The starting design is a 63-residue minibinder set against a bacterial Cupin 2 conserved barrel domain-containing protein.

Target: MNRVNRRSALAFVLTSAAASPAFLLPTAAAAERYRVDEGTQLAPGVRRVELSKRPSEIPAYATVSMVDLVFQPKSKFANPAMASDMVCHCLEGELAIDKGPGMQFVAKPGDVWTCKKGMPETTENRGSTVAIMRIALLLA

Starting design: VRKPTASYIIEMKQKMMGLDLEEFFEYLELSLESKYSGKFTHVSEEELKQMEELYEEVKKQLQ

Modelled complex:
């Protein structure tokens, strides 16, 4: 009840310029890009967040759809077959990509690769931070 | 009932993956083909059996 002490206001002085909130609290940026309940869960620790969908001007595809796959630390998604052609981009963190024998690599932020409809791919976040794969789905 | 029905599972997976029923059927076909051709080995026997059951149920719904 008596939290009203006259020197509680002095704590504000120490948070002026030297303790700027933006400087002190960057730790949850990747985890807070999306709410924990945002999107649908594809696998334990892996969520799919829909971003945008538009008609395509590319004759081979009727629609382009953008999604993010959000991978918690140590999570894995084993997809037996891609539902569409895709252009994949590692937006955050690092992702171990396994497309079959002799086709394994680690994707880092800025890396891009493609996925062919009907082909398998297993993606794993072996790290300790959230990783995000941004995907342009090319729909016929 | 303690067991989820095939229809409930189909509906859940459609929503999770953002696929309509015909797209989900094609996904199941591609997935089974990938497994049986040996391109994909990361699915358990239980998961494979479930995929086969869902495939047959979706096939019935699309007739």
């Amino acid at each position: 009840m008596n939290r009203v002490n006259r020197r509680s206001a002095l704590a504000f002085v120490l948070t002026s310029a030297a303790a700027s909130p933006a400087f002190l609290l960057p730790t949850a940026a990747a985890a807070e890009r999306y709410r924990v309940d945002e999107g649908t869960q594809l696998a334990p620790g892996v969520r799919r967040v829909e971003l945008s969908k538009r008609p395509s001007e590319i004759p081979a595809y009727a629609t382009v759809s953008m999604v993010d796959l959000v991978f918690q630390p140590k999570s894995k998604f084993a997809n037996p077959a891609m539902a569409s052609d895709m252009v994949c981009h590692c937006l955050e963190g690092e992702l171990a990509i396994d497309k079959g024998p002799g086709m394994q690599f680690v994707a880092k932020p800025g890396d891009v690769w493609t996925c062919k409809k009907g082909m398998p791919e297993t993606t794993e976040n072996r790290g300790s931070t959230v990783a995000i794969m941004r995907i342009a789905l090319l729909l016929a | 009932v303690r067991k989820p029905t095939a229809s409930y599972i189909i509906e859940m997976k459609q929503k999770m993956m953002g696929l309509d029923l015909e797209e989900f059927f094609e996904y199941l076909e591609l997935s089974l083909e990938s497994k049986y051709s040996g391109k994909f080995t990361h699915v358990s026997e239980e998961e494979l059996k479930q995929m086969e059951e869902l495939y047959e149920e979706v096939k019935k719904q699309l007739q």

The binder's first helix meets a target strand at Thr40 and Leu42. Its second helix and the following loop lie across two target loops, one around Pro80 and the other running from Lys117 to Pro120. All structures and outcomes here are computed, not measured, and real binding may differ.

## Position 35

Q: What does isoleucine in place of Lys35 do in the binder's second helix?

A: This candidate is predicted to bind much more tightly than the start and becomes the running best. Lysine has no steady partner, whereas isoleucine rests against the target's Pro80, and binder Tyr27 gains contact with target Ala83. A nonpolar side chain probably suits the proline ring better than a flexible, charged one.

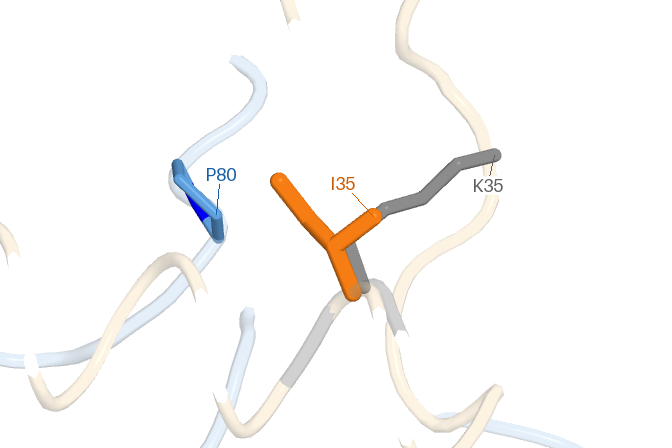
Isoleucine (orange) in place of Lys35 (gray), with target Pro80 (blue). Here and below, any dashes link polar atoms that lie close in one sampled model; the text follows the consensus of the predictions, so the two can differ.

## Position 40

Q: How does tyrosine fare in place of Phe40, in the loop after that helix?

A: It underperforms the running best in silico. Phenylalanine lies against the target's Ala78, Asn79, Pro80 and Pro120, and tyrosine loses the Ala78 contact. Accommodating the added hydroxyl may shift the ring.

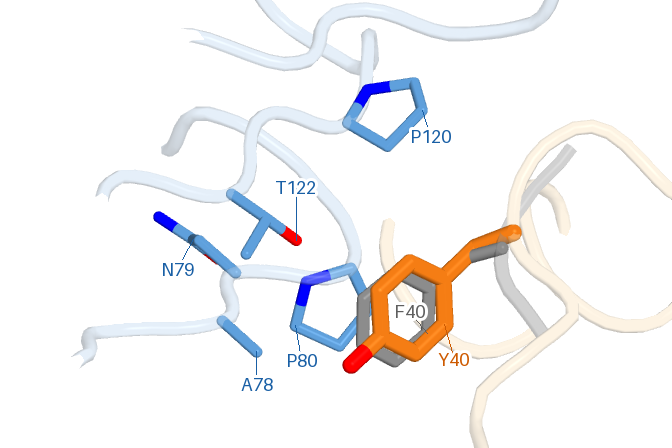
Tyrosine in place of Phe40, with target Ala78, Asn79, Pro80 and Pro120.

## Position 40 again

Q: And leucine in place of Phe40?

A: Predicted binding is much weaker than for the running best, and the binder cannot be placed reliably on the target. Leucine is hydrophobic too, so the patch around the target's Pro80 and Pro120 seems to require shape as well, which the flat ring supplies.

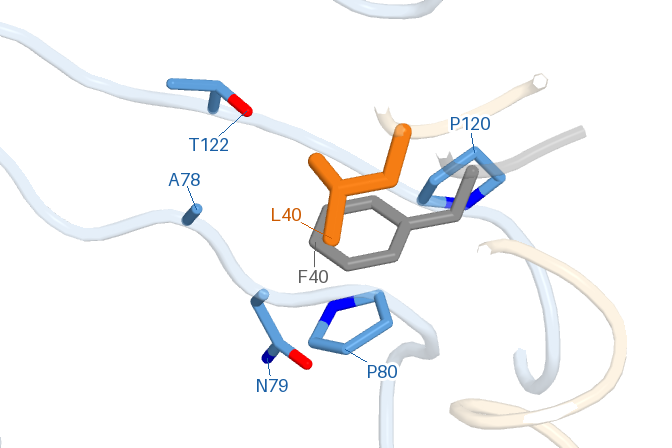
Leucine in place of Phe40, with target Ala78, Asn79, Pro80 and Pro120.

## Position 15

Q: What follows from glutamate in place of Lys15, in the first helix?

A: The candidate performs about the same in silico, so the running best keeps lysine. Either side chain only grazes the target's Thr40, which may be why reversing the charge matters so little.

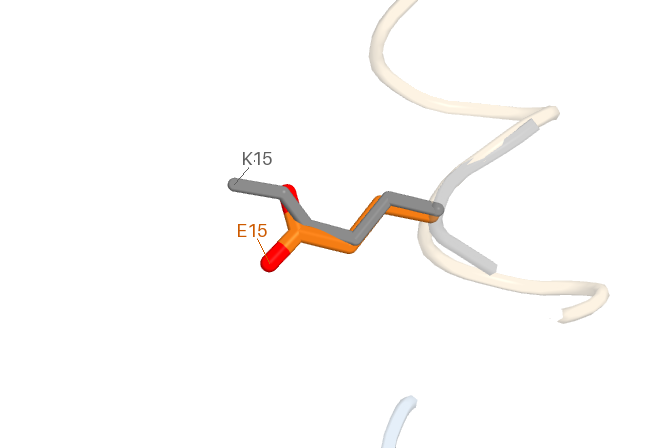
Glutamate in place of Lys15, with no target residue near enough to draw.

## Position 30

Q: What happens with lysine in place of Leu30, in the second helix?

A: It underperforms the running best by a wide margin in silico. Leucine sits against the target's Lys117 and Gly118, while the new candidate has no dependable docked arrangement. Losing a nonpolar contact and bringing like charges together could both contribute.

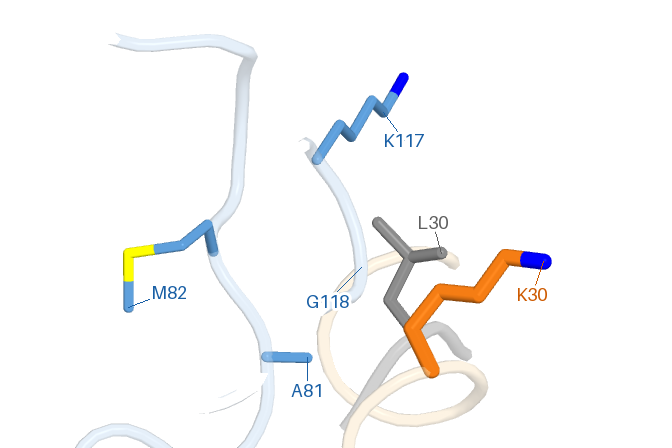
Lysine in place of Leu30, with target Lys117 and Gly118.

## Position 17

Q: How does the first helix respond to tryptophan in place of Met17?

A: The candidate is predicted to bind more weakly than the running best. Methionine brushes the target's Leu42 and Arg48, whereas tryptophan reaches its Phe77. Meanwhile, binder Met16 loses its backbone hydrogen bond to target Thr40, and binder Glu26 stops packing against target Lys117. The bulky ring may gain its contact by nudging the binder out of position.

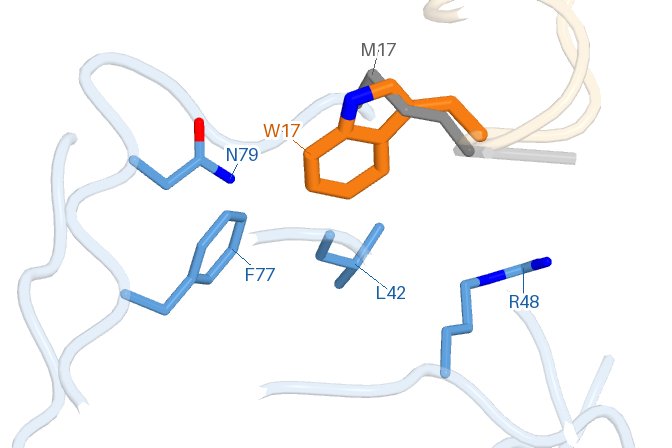
Tryptophan in place of Met17, with target Leu42, Arg48 and Phe77.

## Position 30 again

Q: What about threonine in place of Leu30?

A: Much weaker binding is predicted than for the running best, with no trustworthy placement on the target. Threonine is uncharged, so repulsion cannot be the whole story at this position. It is probably too short and polar to cover the target's Lys117 and Gly118 as leucine does.

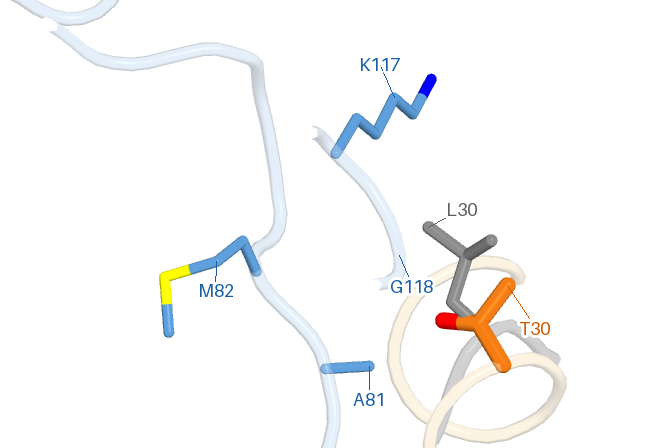
Threonine in place of Leu30, with target Lys117 and Gly118.

## Position 34

Q: What is the effect of alanine in place of Ser34, in the second helix?

A: In silico, it underperforms the running best. Serine donates a hydrogen bond to the backbone of the target's Pro80, while alanine hardly reaches that residue. The two differ only by a hydroxyl, making the lost bond the likely cause.

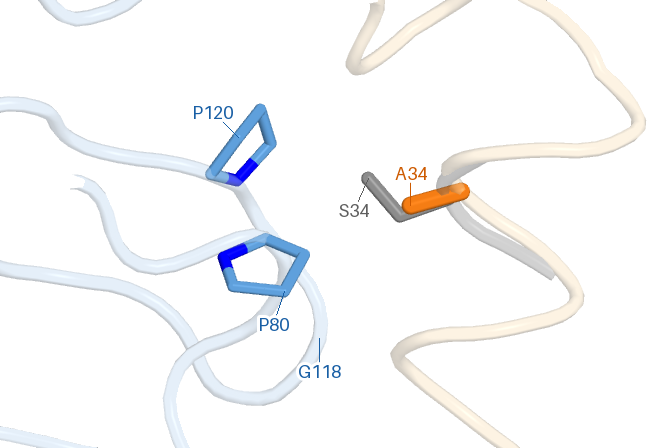
Alanine in place of Ser34, with target Pro80, Gly118 and Pro120.

## Another residue at position 30

Q: How does serine do in place of Leu30?

A: It is predicted to bind far more weakly than the running best, and its position on the target is uncertain. Taken with lysine and threonine, this suggests that the target's Lys117 and Gly118 need a sizeable nonpolar partner.

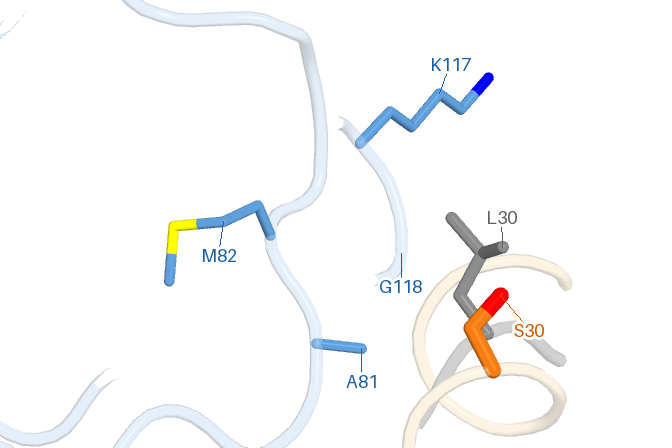
Serine in place of Leu30, with target Lys117 and Gly118.

## Position 42

Q: What comes of glutamate in place of His42, in the loop after the second helix?

A: This candidate outperforms the running best in silico and replaces it. Histidine only skims the target's Ala78 and Thr122, but glutamate forms a salt bridge with its Lys76. Pairing these opposite charges appears to outweigh some lost packing between binder Glu26 and target Lys117.

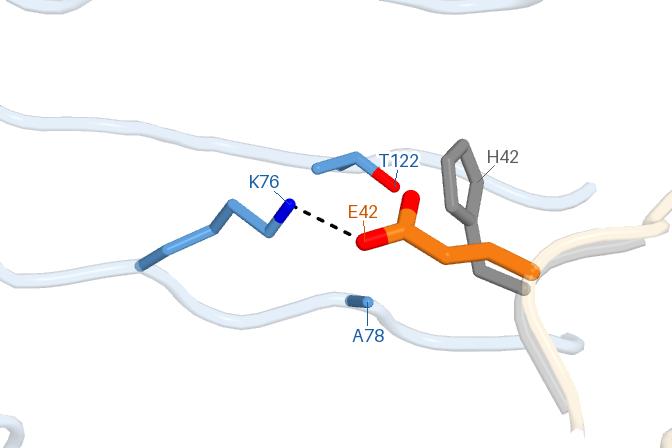
Glutamate in place of His42, with target Lys76, Ala78 and Thr122.

## Position 34 again

Q: What does valine in place of Ser34 bring?

A: Predicted binding is weaker than for the running best. Valine trades the hydrogen bond to target Pro80 for contact with target Pro120. Binder Glu26 regains its packing against target Lys117, but binder Lys39 comes away from target Met119 and Pro120. As with alanine, a nonpolar group seems a poor substitute for the hydroxyl.

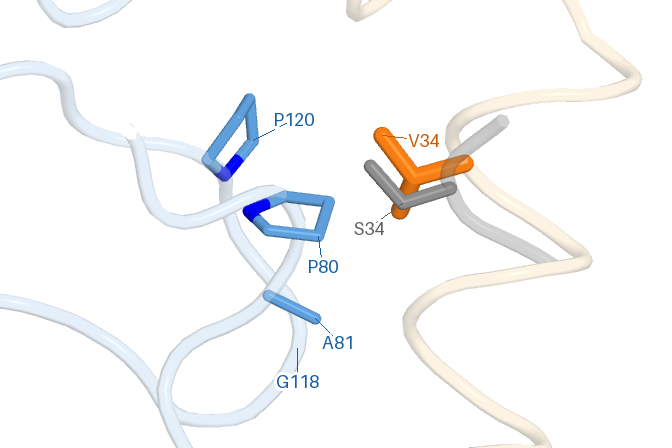
Valine in place of Ser34, with target Pro80 and Pro120.

## Position 16

Q: How does alanine fare in place of Met16, in the first helix?

A: It is predicted to bind more tightly than the running best, and the change is carried forward. Alanine gives up contact with target Leu42 but keeps the backbone hydrogen bond to target Thr40. Binder Met17 also gains a backbone hydrogen bond to target Arg48, perhaps because a smaller neighbor lets the helix end settle closer.

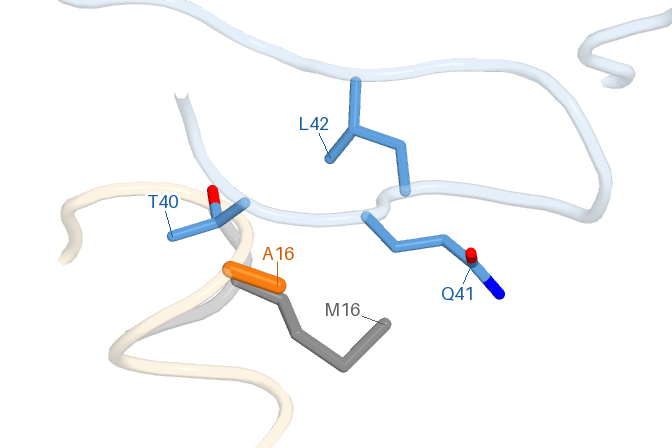
Alanine in place of Met16, with target Thr40, Gln41 and Leu42.

## Another residue at position 40

Q: What about isoleucine in place of the binder's Phe40?

A: The candidate underperforms the running best in silico. Isoleucine still meets the target's Ala78, Pro80 and Pro120 but misses Asn79. Binder Tyr27 also leaves target Ala83, and binder Glu42 loses a hydrogen bond to target Thr122. Phenylalanine's shape may therefore help seat other residues too.

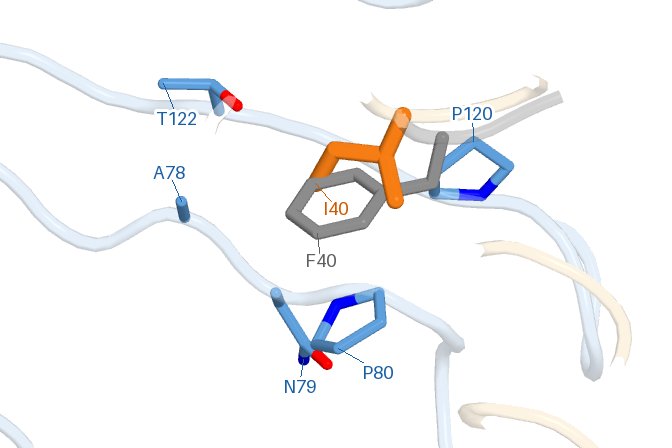
Isoleucine in place of Phe40, with target Ala78, Asn79, Pro80 and Pro120.

## Position 27

Q: What happens with isoleucine in place of Tyr27, in the second helix?

A: Binding is predicted to be much weaker than for the running best. Isoleucine keeps the contact with target Ala83 but cannot make tyrosine's hydrogen bond to target Asn79. Binder Ala16 loses its bond to target Thr40, and binder Leu19 and Ile35 part from target Ala83 and Pro80, respectively. Such scattered losses suggest that tyrosine steadies the whole interface.

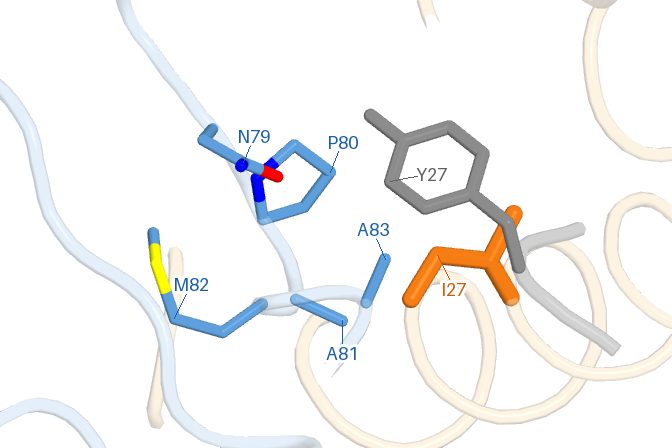
Isoleucine in place of Tyr27, with target Asn79, Pro80 and Ala83.

## Position 18

Q: What does tryptophan in place of Gly18 do in the loop between the first two helices?

A: It greatly underperforms the running best in silico. Glycine scarcely meets the target's Arg48 and Glu50, while tryptophan lies against both and hydrogen bonds to Glu50. Binder Leu19 loses target Ala83, but the contacts alone do not explain so large a drop. The turn may need backbone angles that glycine adopts most easily.

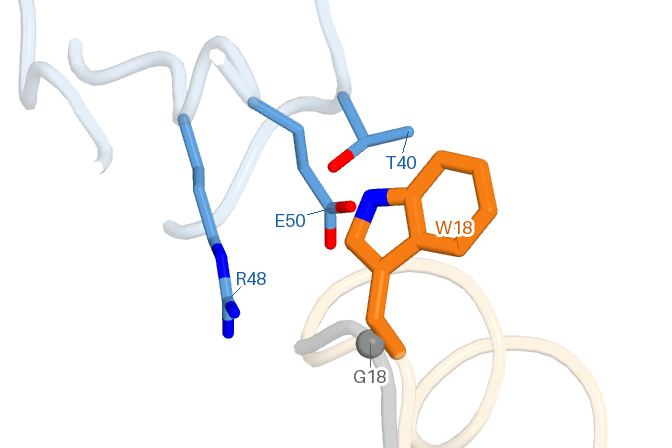
Tryptophan in place of Gly18, with target Thr40, Arg48 and Glu50.

## Position 31

Q: How does glutamate do in place of Ser31, in the second helix?

A: It is predicted to bind much more weakly than the running best, and no reliable complex emerges. Serine fits against the target's Pro80, where there is probably little room for a longer, charged side chain.

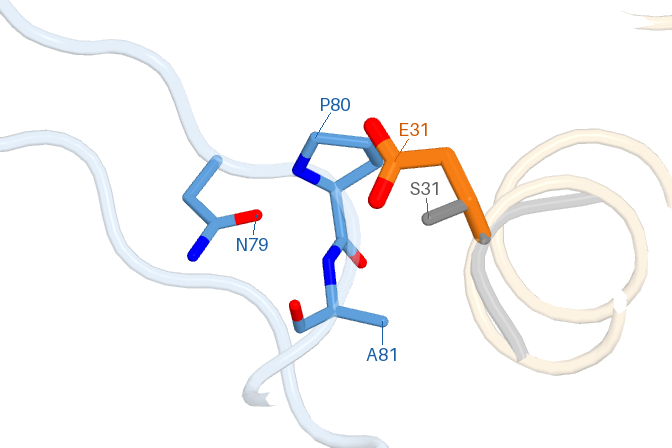
Glutamate in place of Ser31, laid onto the earlier design's pose, with target Asn79, Pro80 and Ala81.

## What this target wants

The best design overall is: VRKPTASYIIEMKQKAMGLDLEEFFEYLELSLESIYSGKFTEVSEEELKQMEELYEEVKKQLQ

It carries isoleucine in place of Lys35, glutamate in place of His42 and alanine in place of Met16. Its interface is confidently modelled, and it is predicted to bind much more tightly than the start.

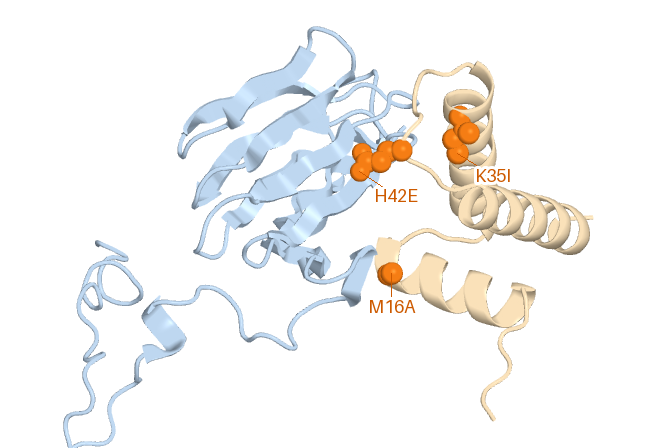
The final complex, with the target pale blue, the binder pale orange and the side chains that differ from the start as orange spheres.

The predictions favor a binder that closely surrounds the target's Pro80, using nonpolar Ile35, the plain aromatic ring of Phe40, small Ser31 and the hydroxyl of Ser34. Alongside these, they favor leucine at binder position 30 against target Lys117 and Gly118, and tyrosine at 27 to reach target Asn79 and Ala83. At the edges, they prefer an acidic residue at binder position 42 for target Lys76, and a small one at 16, where the binder's backbone bonds to the target strands.

The changes to avoid, by these predictions, are polar residues at binder position 30, nonpolar ones at 34, a long charged one at 31, bulky rings at 17 or 18, and replacement of Tyr27 or Phe40. Fit appears to matter more than added contact, since a larger side chain can gain a partner while costing others their hold.